User: What chemical problem does this site on the antibiotic biosynthesis monooxygenase from Bacteroidota pose for an antibody Fv?

The target sequence is MPSDHPFAVLYAFHVKPGLQDDFILSWTELTQLIYESEGSCGSRLHRSDDHLYIAYAAWPSRQLWVEASDGEQVKDDATEEALMAAREKMRECCSHIETLHTLETVTDLLE

The starting Fv is VH: EVKLHQSGAELVNPGASVKISCKAPGYTKTGRRMEWVKQRPGHGLEWIGEINAKYFIINYNEKFKDKATFTADTSSNTAYMQLSSLTSDDSAVYYCAKIREGYWGQGTTVTVSS VL: DIELTQSPSSMYASLGERVTITCKASQDISNELNWFQQKPGKSPKTLIYHSDNLADGVPSRFSGSGSGQDYSLIISSLEFEDMGIYYCLQLYSLPLTFGGGTKLELK

A model of the two together, with the target as the first chain:
């Protein structure tokens, strides 16, 4: 049965040559802000090859993820500015970012 | 009231490219998700893909990933779709939409000459 | 891809008649389904979102229902301006997909 994280999203990040360390740093900053201010349940970043990174991002629900990703959430100006700045840093490291899958958790055997 | 305004009709030669614009005058949150949809007479509707300019995420329908390219200009509140290597199968009306908000553009007719 | 099958593909109806249009999904889509109307030469107009929520400015004679795989659009009393083509659209998973449409014509 699903855990406390019934919904997840897989993202693919296509990272520009030479910017892998900057990408990991900026992804980490952004992901912490998303956790703190948009209600995610955390994320795990994986490297598939030199220029391809995959993230598993956990969310409490599809609806909360949609509200966050579509910009429907109300945030104060400072928070919104911090998120925008962090996204810009990460975007500059990537040639392309895509959503691979949206997922419903069926069974969770992770610790 | 949010109204999506698309660029005008295009008559183009086979093999050419076309770029369609989509803007919501007076709407300041254009960094949200924008969908692109193709409609051919007698063939229904097909989702081409979406761009989320706020998150810098672009998702293409696999069928269109080699045909369409999405961009956005947040300073002008405009989303763009470029269609490349046009053939007669690309003749259609193309819509931008904020589907989850229920807003649709007026459509842009692209005609690829025979 | 999630397939949406609309029924009927076309129909004739009289003014004042109750009209029901159905949309069946190839899998459970958890009410992530919209209905929209398109009149000839015009852009789509959203009628119903999230299965049963009436969009702003849409007459109350329109309603939506359903869950799981089976969804319906209902026009309680048909009016002349309701002629056109009706489509369902699922938003559950990418790619977003559309029903084949239902053409509604005056009898």
């Amino acid at each position: 049965m699903p855990s406390d994280h019934p919904f997840a999203v897989l993202y693919a990040f296509h990272v520009k040559p030479g910017l892998q360390d900057d990408f990991i740093l900026s992804w980490t900053e952004l992901t912490q802000l998303i956790y703190e201010s948009e209600g995610s349940c955390g994320s795990r970043l994986h490297r598939s090859d030199d220029h391809l990174y995959i993230a598993y991002a956990a969310w409490p629900s599809r609806q909360l993820w949609v509200e966050a990703s579509d910009g429907e959430q109300v945030k104060d100006d400072a928070t919104e500015e911090a998120l925008m700045a962090a996204r810009e840093k990460m975007r500059e490291c990537c040639s392309h970012i895509e959503t691979l899958h949206t997922l419903e958790t069926v069974t969770d055997l992770l610790e | 009231e949010v109204k999506l305004h698309q660029s005008g009709a295009e008559l183009v030669n086979p093999g050419a490219s076309v770029k369609i614009s989509c803007k919501a005058p007076g709407y300041t949150k254009t960094g949200r998700r924008m969908e692109w949809v193709k409609q051919r007479p007698g063939h229904g509707l097909e989702w081409i893909g979406e761009i989320n300019a706020k998150y810098f995420i672009i998702n293409y329908n696999e069928k269109f990933k080699d045909k369409a390219t999405f961009t956005a200009d947040t300073s002008s509140n405009t989303a763009y779709m470029q269609l490349s290597s046009l053939t007669s199968d690309d003749s259609a009306v193309y819509y931008c939409a904020k589907i989850r908000e229920g807003y649709w553009g007026q459509g842009t007719t692209v005609t690829v000459s025979s | 891809d999630i397939e949406l099958t609309q029924s009927p593909s076309s129909m004739y109806a009289s003014l004042g008649e109750r009209v029901t249009i159905t949309c069946k999904a190839s899998q459970d889509i958890s009410n992530e389904l919209n209905w929209f109307q398109q009149k000839p030469g015009k852009s789509p107009k959203t009628l119903i979102y999230h299965s049963d929520n009436l969009a702003d400015g849409v007459p109350s004679r329109f309603s939506g229902s359903g869950s799981g795989q089976d969804y319906s659009l209902i026009i309680s009393s048909l009016e002349f301006e309701d002629m056109g083509i009706y489509y369902c659209l699922q938003l559950y998973s990418l790619p977003l997909t559309f029903g084949g449409g239902t053409k509604l014509e005056l009898k």

Expert: The site spans helices, a loop and strands, and mixes acidic side chains with arginines, so a charge that suits one spot can be repelled nearby. There is also exposed backbone that needs hydrogen-bond partners. The structures and binding effects here all come from computer prediction, not measurement. H: and L: mark the antibody's heavy and light chains, each numbered sequentially; unprefixed residues belong to the target.

User: What does H:Asn59 to Glu do in CDR-H2?

Expert: It is predicted to impair binding. The asparagine hydrogen-bonds to both the side chain and backbone of Thr99. Glutamate is longer, cannot donate a hydrogen bond and brings negative charge near Glu98, any of which might matter. The variant has no reliably modelled pose, so its contacts are unknown.

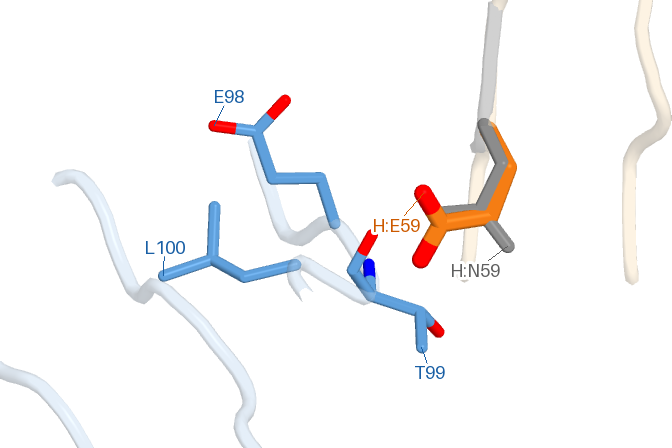
H:Asn59 to Glu, overlaid on the earlier pose near Glu98, Thr99 and Leu100, with the old side chain gray, the new one orange and target residues blue. Dashes in these pictures mark polar contacts in a single prediction; the text counts only contacts that most of the models share.

User: And H:Phe56 to Ile, in the same loop?

Expert: Predicted affinity is lower. The phenyl ring lies against Arg87 and Arg91, and a branched aliphatic group may be a poor substitute for a flat face beside arginines. That is inference, since this variant's placement is also uncertain.

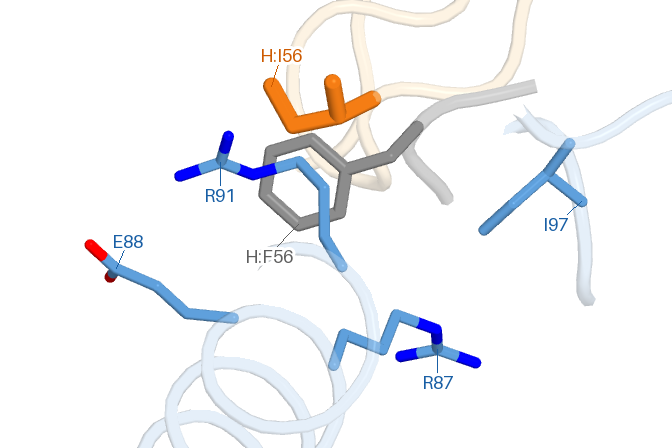
H:Phe56 to Ile, with Arg87, Glu88, Arg91 and Ile97.

User: What about L:Glu32 to Asp in CDR-L1?

Expert: This mutation is predicted to impair binding. The glutamate rests against Arg62. Aspartate keeps the charge with less reach, which may be the problem, though no dependable pose is available to check.

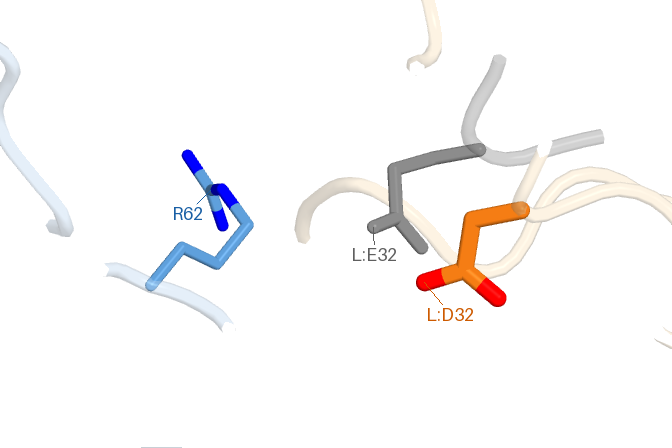
L:Glu32 to Asp, beside Arg62.

User: How does H:Glu101 to Gln in CDR-H3 fare?

Expert: Predicted affinity is higher, and this variant becomes the template, the design that further mutations build on. The glutamate sits near Glu72, acid against acid. The neutral amide probably relieves that repulsion, and it hydrogen-bonds to Asp70, although H:Arg32 loses its bond to the Asp70 backbone.

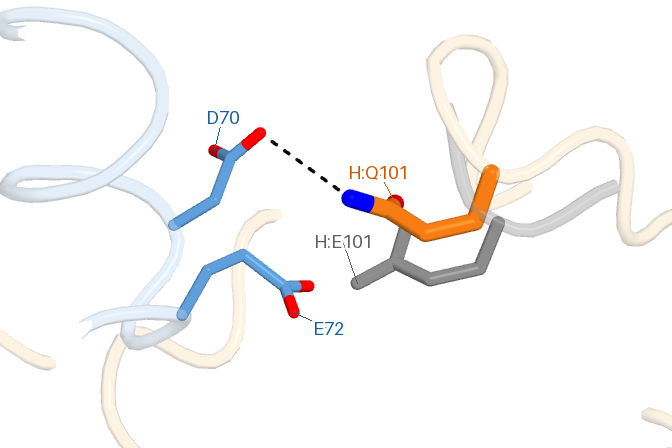
H:Glu101 to Gln, with Asp70 and Glu72.

User: What happens with H:Arg32 to Gly in CDR-H1?

Expert: Predicted affinity is much higher, and the glycine is carried forward. In the template, the arginine has no lasting hold on the target. Glycine only grazes Ser69 and Asp70, but the backbone of neighbouring H:Arg33 now hydrogen-bonds to Asp70. Removing bulk plausibly lets the loop settle closer. CDR-H2 shifts too: H:Tyr55 reaches Leu30, H:Phe56 leaves Arg87, and H:Asn59 trades a Thr99 hydrogen bond for contact with Glu98.

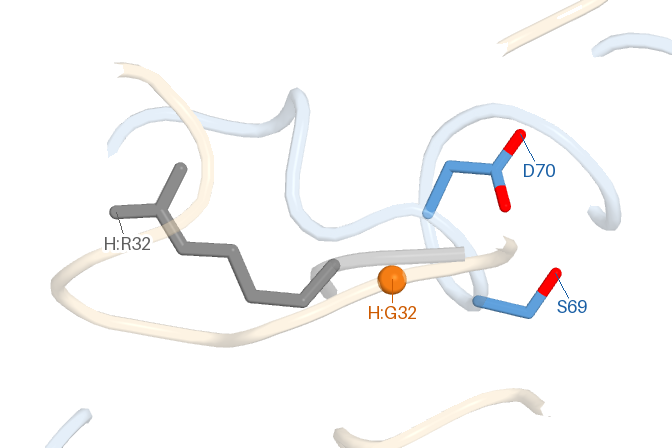
H:Arg32 to Gly, with Ser69 and Asp70.

User: And H:Ile58 to Leu in CDR-H2?

Expert: Predicted affinity is lower. Both residues make the same main-chain hydrogen bond with Ile97, so local contacts do not explain it. Isoleucine's beta branch may better support an extended backbone. Farther away, H:Gln101 loses a hydrogen bond it makes to Glu72 in the template.

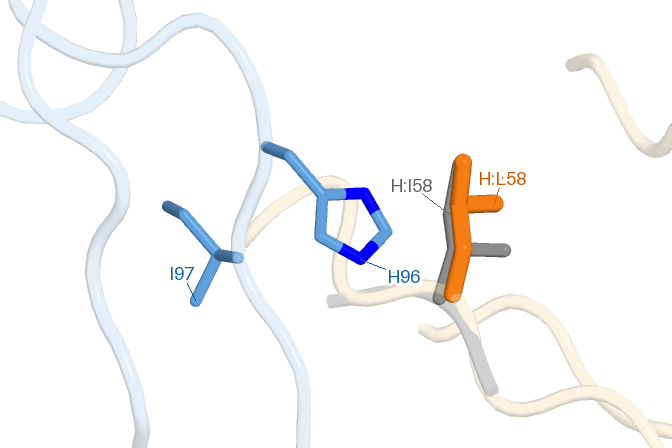
H:Ile58 to Leu, with His96 and Ile97.

User: What if H:Arg33 to His is combined with H:Gln101 to Arg?

Expert: Together they are predicted to impair binding. Histidine still hydrogen-bonds to Asp70, but lacks the arginine's salt bridge there and its bond to Ser69. H:Arg101 forms a salt bridge with Glu72 in place of the glutamine's hydrogen bonds to Asp70 and Glu72. Weaker pairing with Asp70 may be the cost, but neither mutation is isolated.

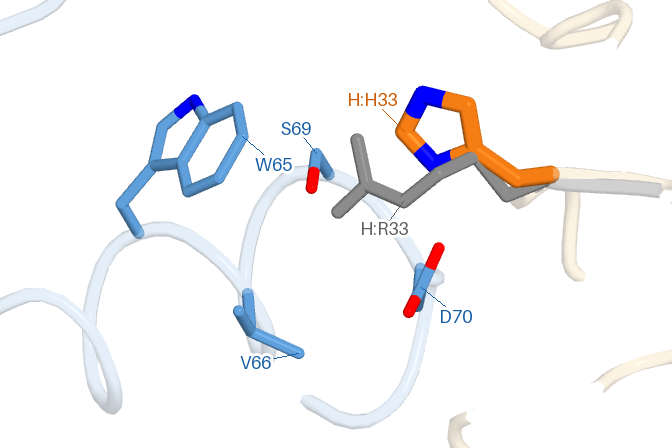
H:Arg33 to His, with Trp65, Val66, Ser69 and Asp70.

User: How about H:Gly32 to Gln with L:Ser30 to Val in CDR-L1?

Expert: Predicted affinity is far lower. Glutamine merely brushes Asp70, and the H:Arg33 backbone bond to that residue disappears. Valine cannot keep the serine's hydrogen bond to Glu104, and L:Tyr92 loses its own bond to Glu104. Renewed crowding in CDR-H1 would fit the earlier glycine result, though either mutation could contribute.

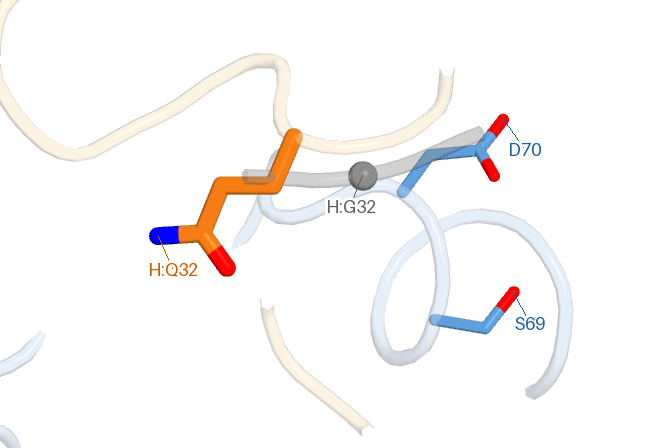
H:Gly32 to Gln, with Ser69 and Asp70.

User: What does H:Arg33 to Ser do alone?

Expert: It is predicted to impair binding. The backbone bond to Asp70 survives, but the salt bridge, the side-chain packing and the bond to Ser69 all go. Like the histidine variant, this suggests that Asp70 is best served by a long, positive side chain.

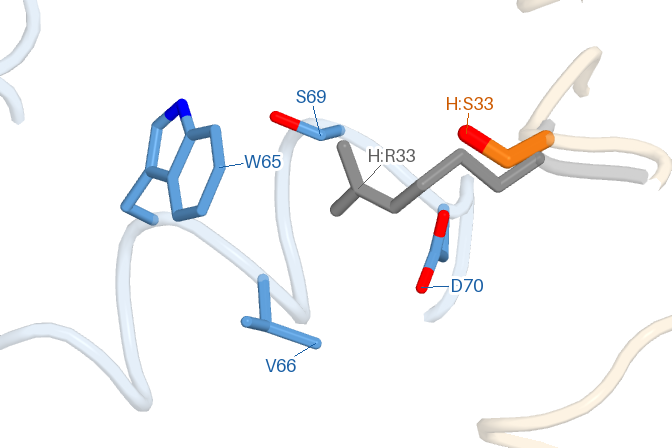
H:Arg33 to Ser, with Trp65, Val66, Ser69 and Asp70.

User: And H:Phe56 to Trp?

Expert: Predicted affinity is essentially unchanged, and the template keeps phenylalanine. Either ring leans on Arg91. Taken with the isoleucine result, this suggests that an aromatic face matters while extra ring area adds little.

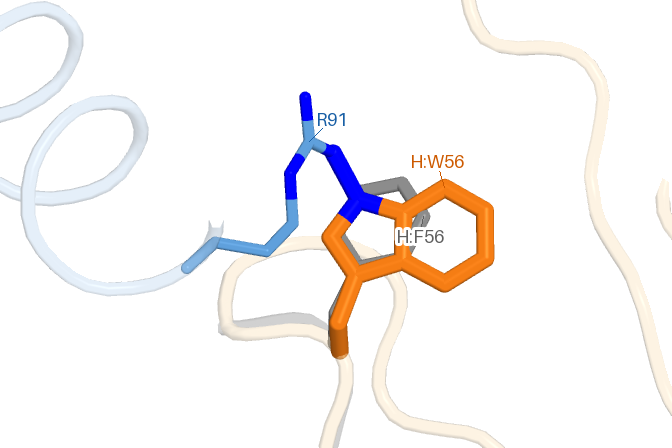
H:Phe56 to Trp, beside Arg91.

User: What comes of H:Tyr55 to Arg in CDR-H2?

Expert: Predicted affinity is lower. Tyrosine nestles among Leu30, Ile34, Ser69 and Arg87 and hydrogen-bonds to Glu38. Arginine gains a salt bridge to Glu38 and a bond to the Ala68 backbone, but loses the hydrophobic contacts and puts positive charge beside Arg87. Backbone bonds from H:Arg33 to Asp70 and from H:Lys54 to Arg87 also vanish. These costs apparently outweigh the new ion pair.

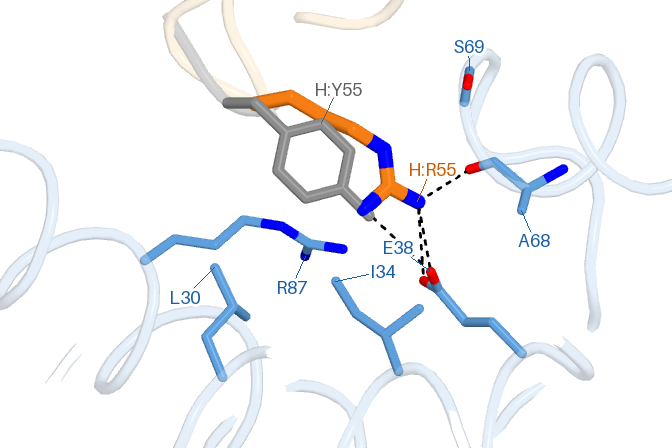
H:Tyr55 to Arg, with Leu30, Ile34, Glu38, Ala68, Ser69 and Arg87.

User: What about H:Asn59 to Val?

Expert: Valine is predicted to impair binding. It still touches Thr99, but loses the hydrogen bond to that residue's backbone and the contact with Glu98. Neither valine nor glutamate has a side-chain hydrogen-bond donor, which may be why asparagine is preferred to both.

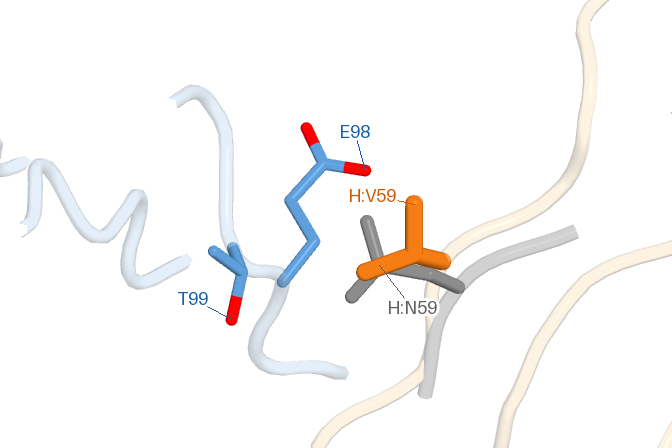
H:Asn59 to Val, with Glu98 and Thr99.

User: And H:Lys54 to Gly in CDR-H2?

Expert: Predicted affinity is much lower. Although close to the positive Lys75 and Arg87, the template's lysine forms a salt bridge with Glu38, hydrogen-bonds to the Ala68 backbone and lies along Arg87. Glycine keeps only a glancing contact with Arg87. Distant hydrogen bonds from H:Gln101 and L:Tyr92 also disappear, suggesting that this side chain helps anchor the whole Fv.

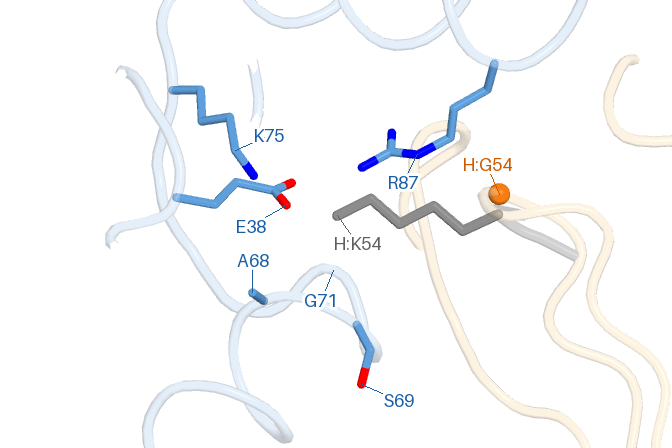
H:Lys54 to Gly, with Glu38, Ala68, Ser69, Gly71, Lys75 and Arg87.

User: What happens when H:Lys54 to Arg accompanies H:Tyr55 to Glu?

Expert: The pair is predicted to improve binding, and both enter the template. Arginine keeps the links to Glu38 and Ala68, adds a salt bridge with Glu80 and touches Gly71. Glutamate gives up the tyrosine's hydrophobic contacts and Glu38 bond, but hydrogen-bonds to Ser69. H:Phe56 also comes to rest on Arg87 and Glu88. The broad guanidinium may span the target's acids while glutamate offsets nearby positive charge, but the credit cannot be divided.

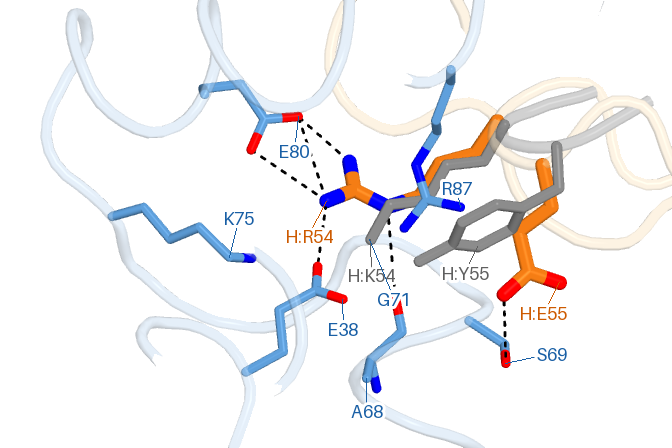
H:Lys54 to Arg and H:Tyr55 to Glu, with Glu38, Ala68, Ser69, Gly71, Lys75, Glu80 and Arg87.

User: How does L:Ser30 to Thr fare?

Expert: Predicted affinity stays about level, so serine remains. Its hydrogen bond to Glu104 gives way to a faint contact, suggesting that this bond contributes little.

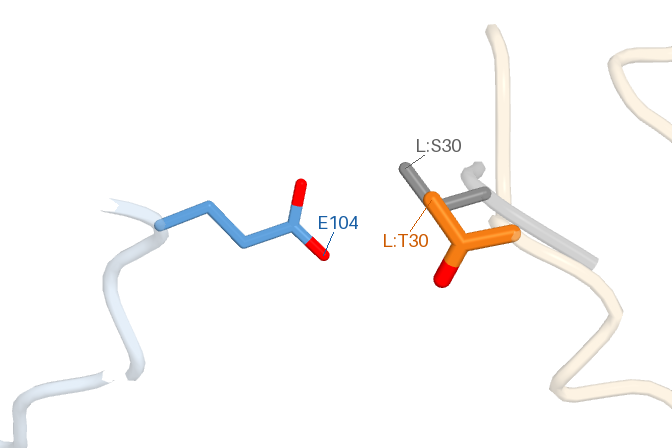
L:Ser30 to Thr, beside Glu104.

User: And H:Thr30 to Ile in CDR-H1?

Expert: There is no clear change in predicted affinity, and the mutation is not kept. Threonine touches Gly71, whereas isoleucine makes no persistent contact. Meanwhile H:Glu55 gains a salt bridge with Arg87. Either these changes offset each other or both are minor.

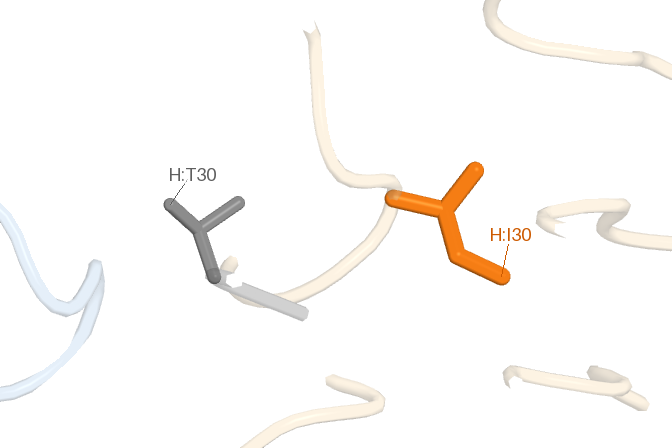
H:Thr30 to Ile, with the earlier binder overlaid on the new pose and no target residue near enough to draw.

User: What about L:Ser30 to Asp?

Expert: Predicted affinity is much the same, and the template stands. Aspartate replaces the hydrogen bond with a negative charge near Glu104, while L:Tyr92 gains contact with Arg62. This tolerance hints that H:Gly32 to Gln drove the earlier large drop, although valine is never tested alone here.

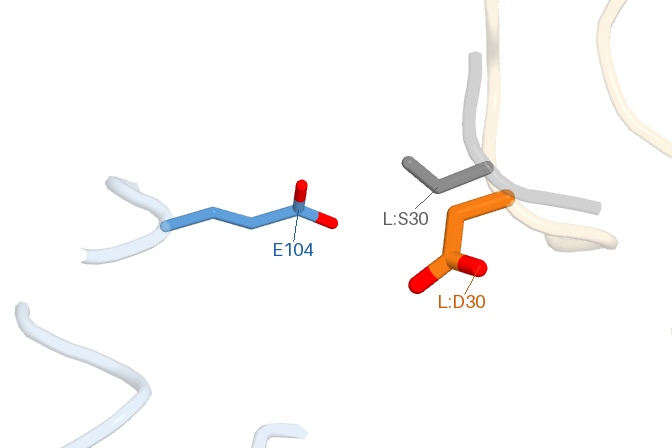
L:Ser30 to Asp, beside Glu104.

User: Which design comes out best overall?

Expert: It is the template carrying H:Arg32 to Gly, H:Lys54 to Arg, H:Tyr55 to Glu and H:Glu101 to Gln, with the light chain unchanged. Its predicted affinity is far higher than the starting design's, and its interface is modelled with confidence.

Its sequence is VH: EVKLHQSGAELVNPGASVKISCKAPGYTKTGGRMEWVKQRPGHGLEWIGEINAREFIINYNEKFKDKATFTADTSSNTAYMQLSSLTSDDSAVYYCAKIRQGYWGQGTTVTVSS VL: DIELTQSPSSMYASLGERVTITCKASQDISNELNWFQQKPGKSPKTLIYHSDNLADGVPSRFSGSGSGQDYSLIISSLEFEDMGIYYCLQLYSLPLTFGGGTKLELK

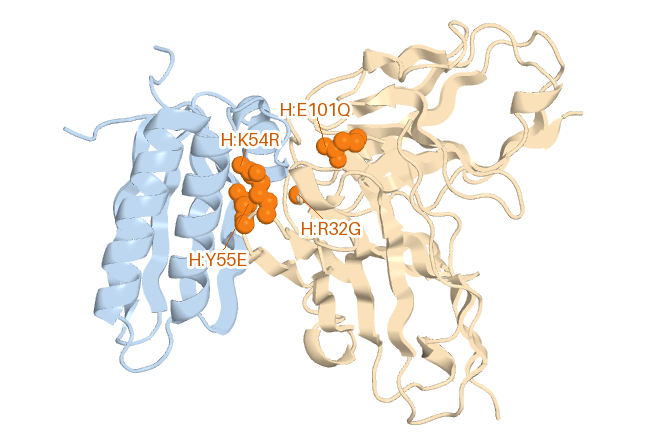
The whole final complex, with the target pale blue, the binder pale orange and side chains that differ from the start as orange spheres.

User: What does this target want from a binder?

Expert: The predictions favor long, positive side chains at specific acids: H:Arg33 at Asp70, and H:Arg54 between Glu38 and Glu80, the latter supported together with H:Glu55 beside Ser69. Near Asp70 and Glu72, they favor glycine at H:32 and the neutral amide of H:Gln101.

Along the target's strand, they favor H:Ile58 pairing with the Ile97 backbone and H:Asn59 hydrogen-bonding to Thr99. H:56 suits an aromatic ring against Arg91, and L:Glu32 seems to need its full length to reach Arg62. H:Ile57 and L:Tyr92 also contact the target but are untested, while H:30 and L:30 tolerate some substitution.

The predictions argue against bulk at H:32, an acid at H:101 or H:59, arginine at H:55 beside Arg87, and trimming away the basic side chains at H:33 and H:54.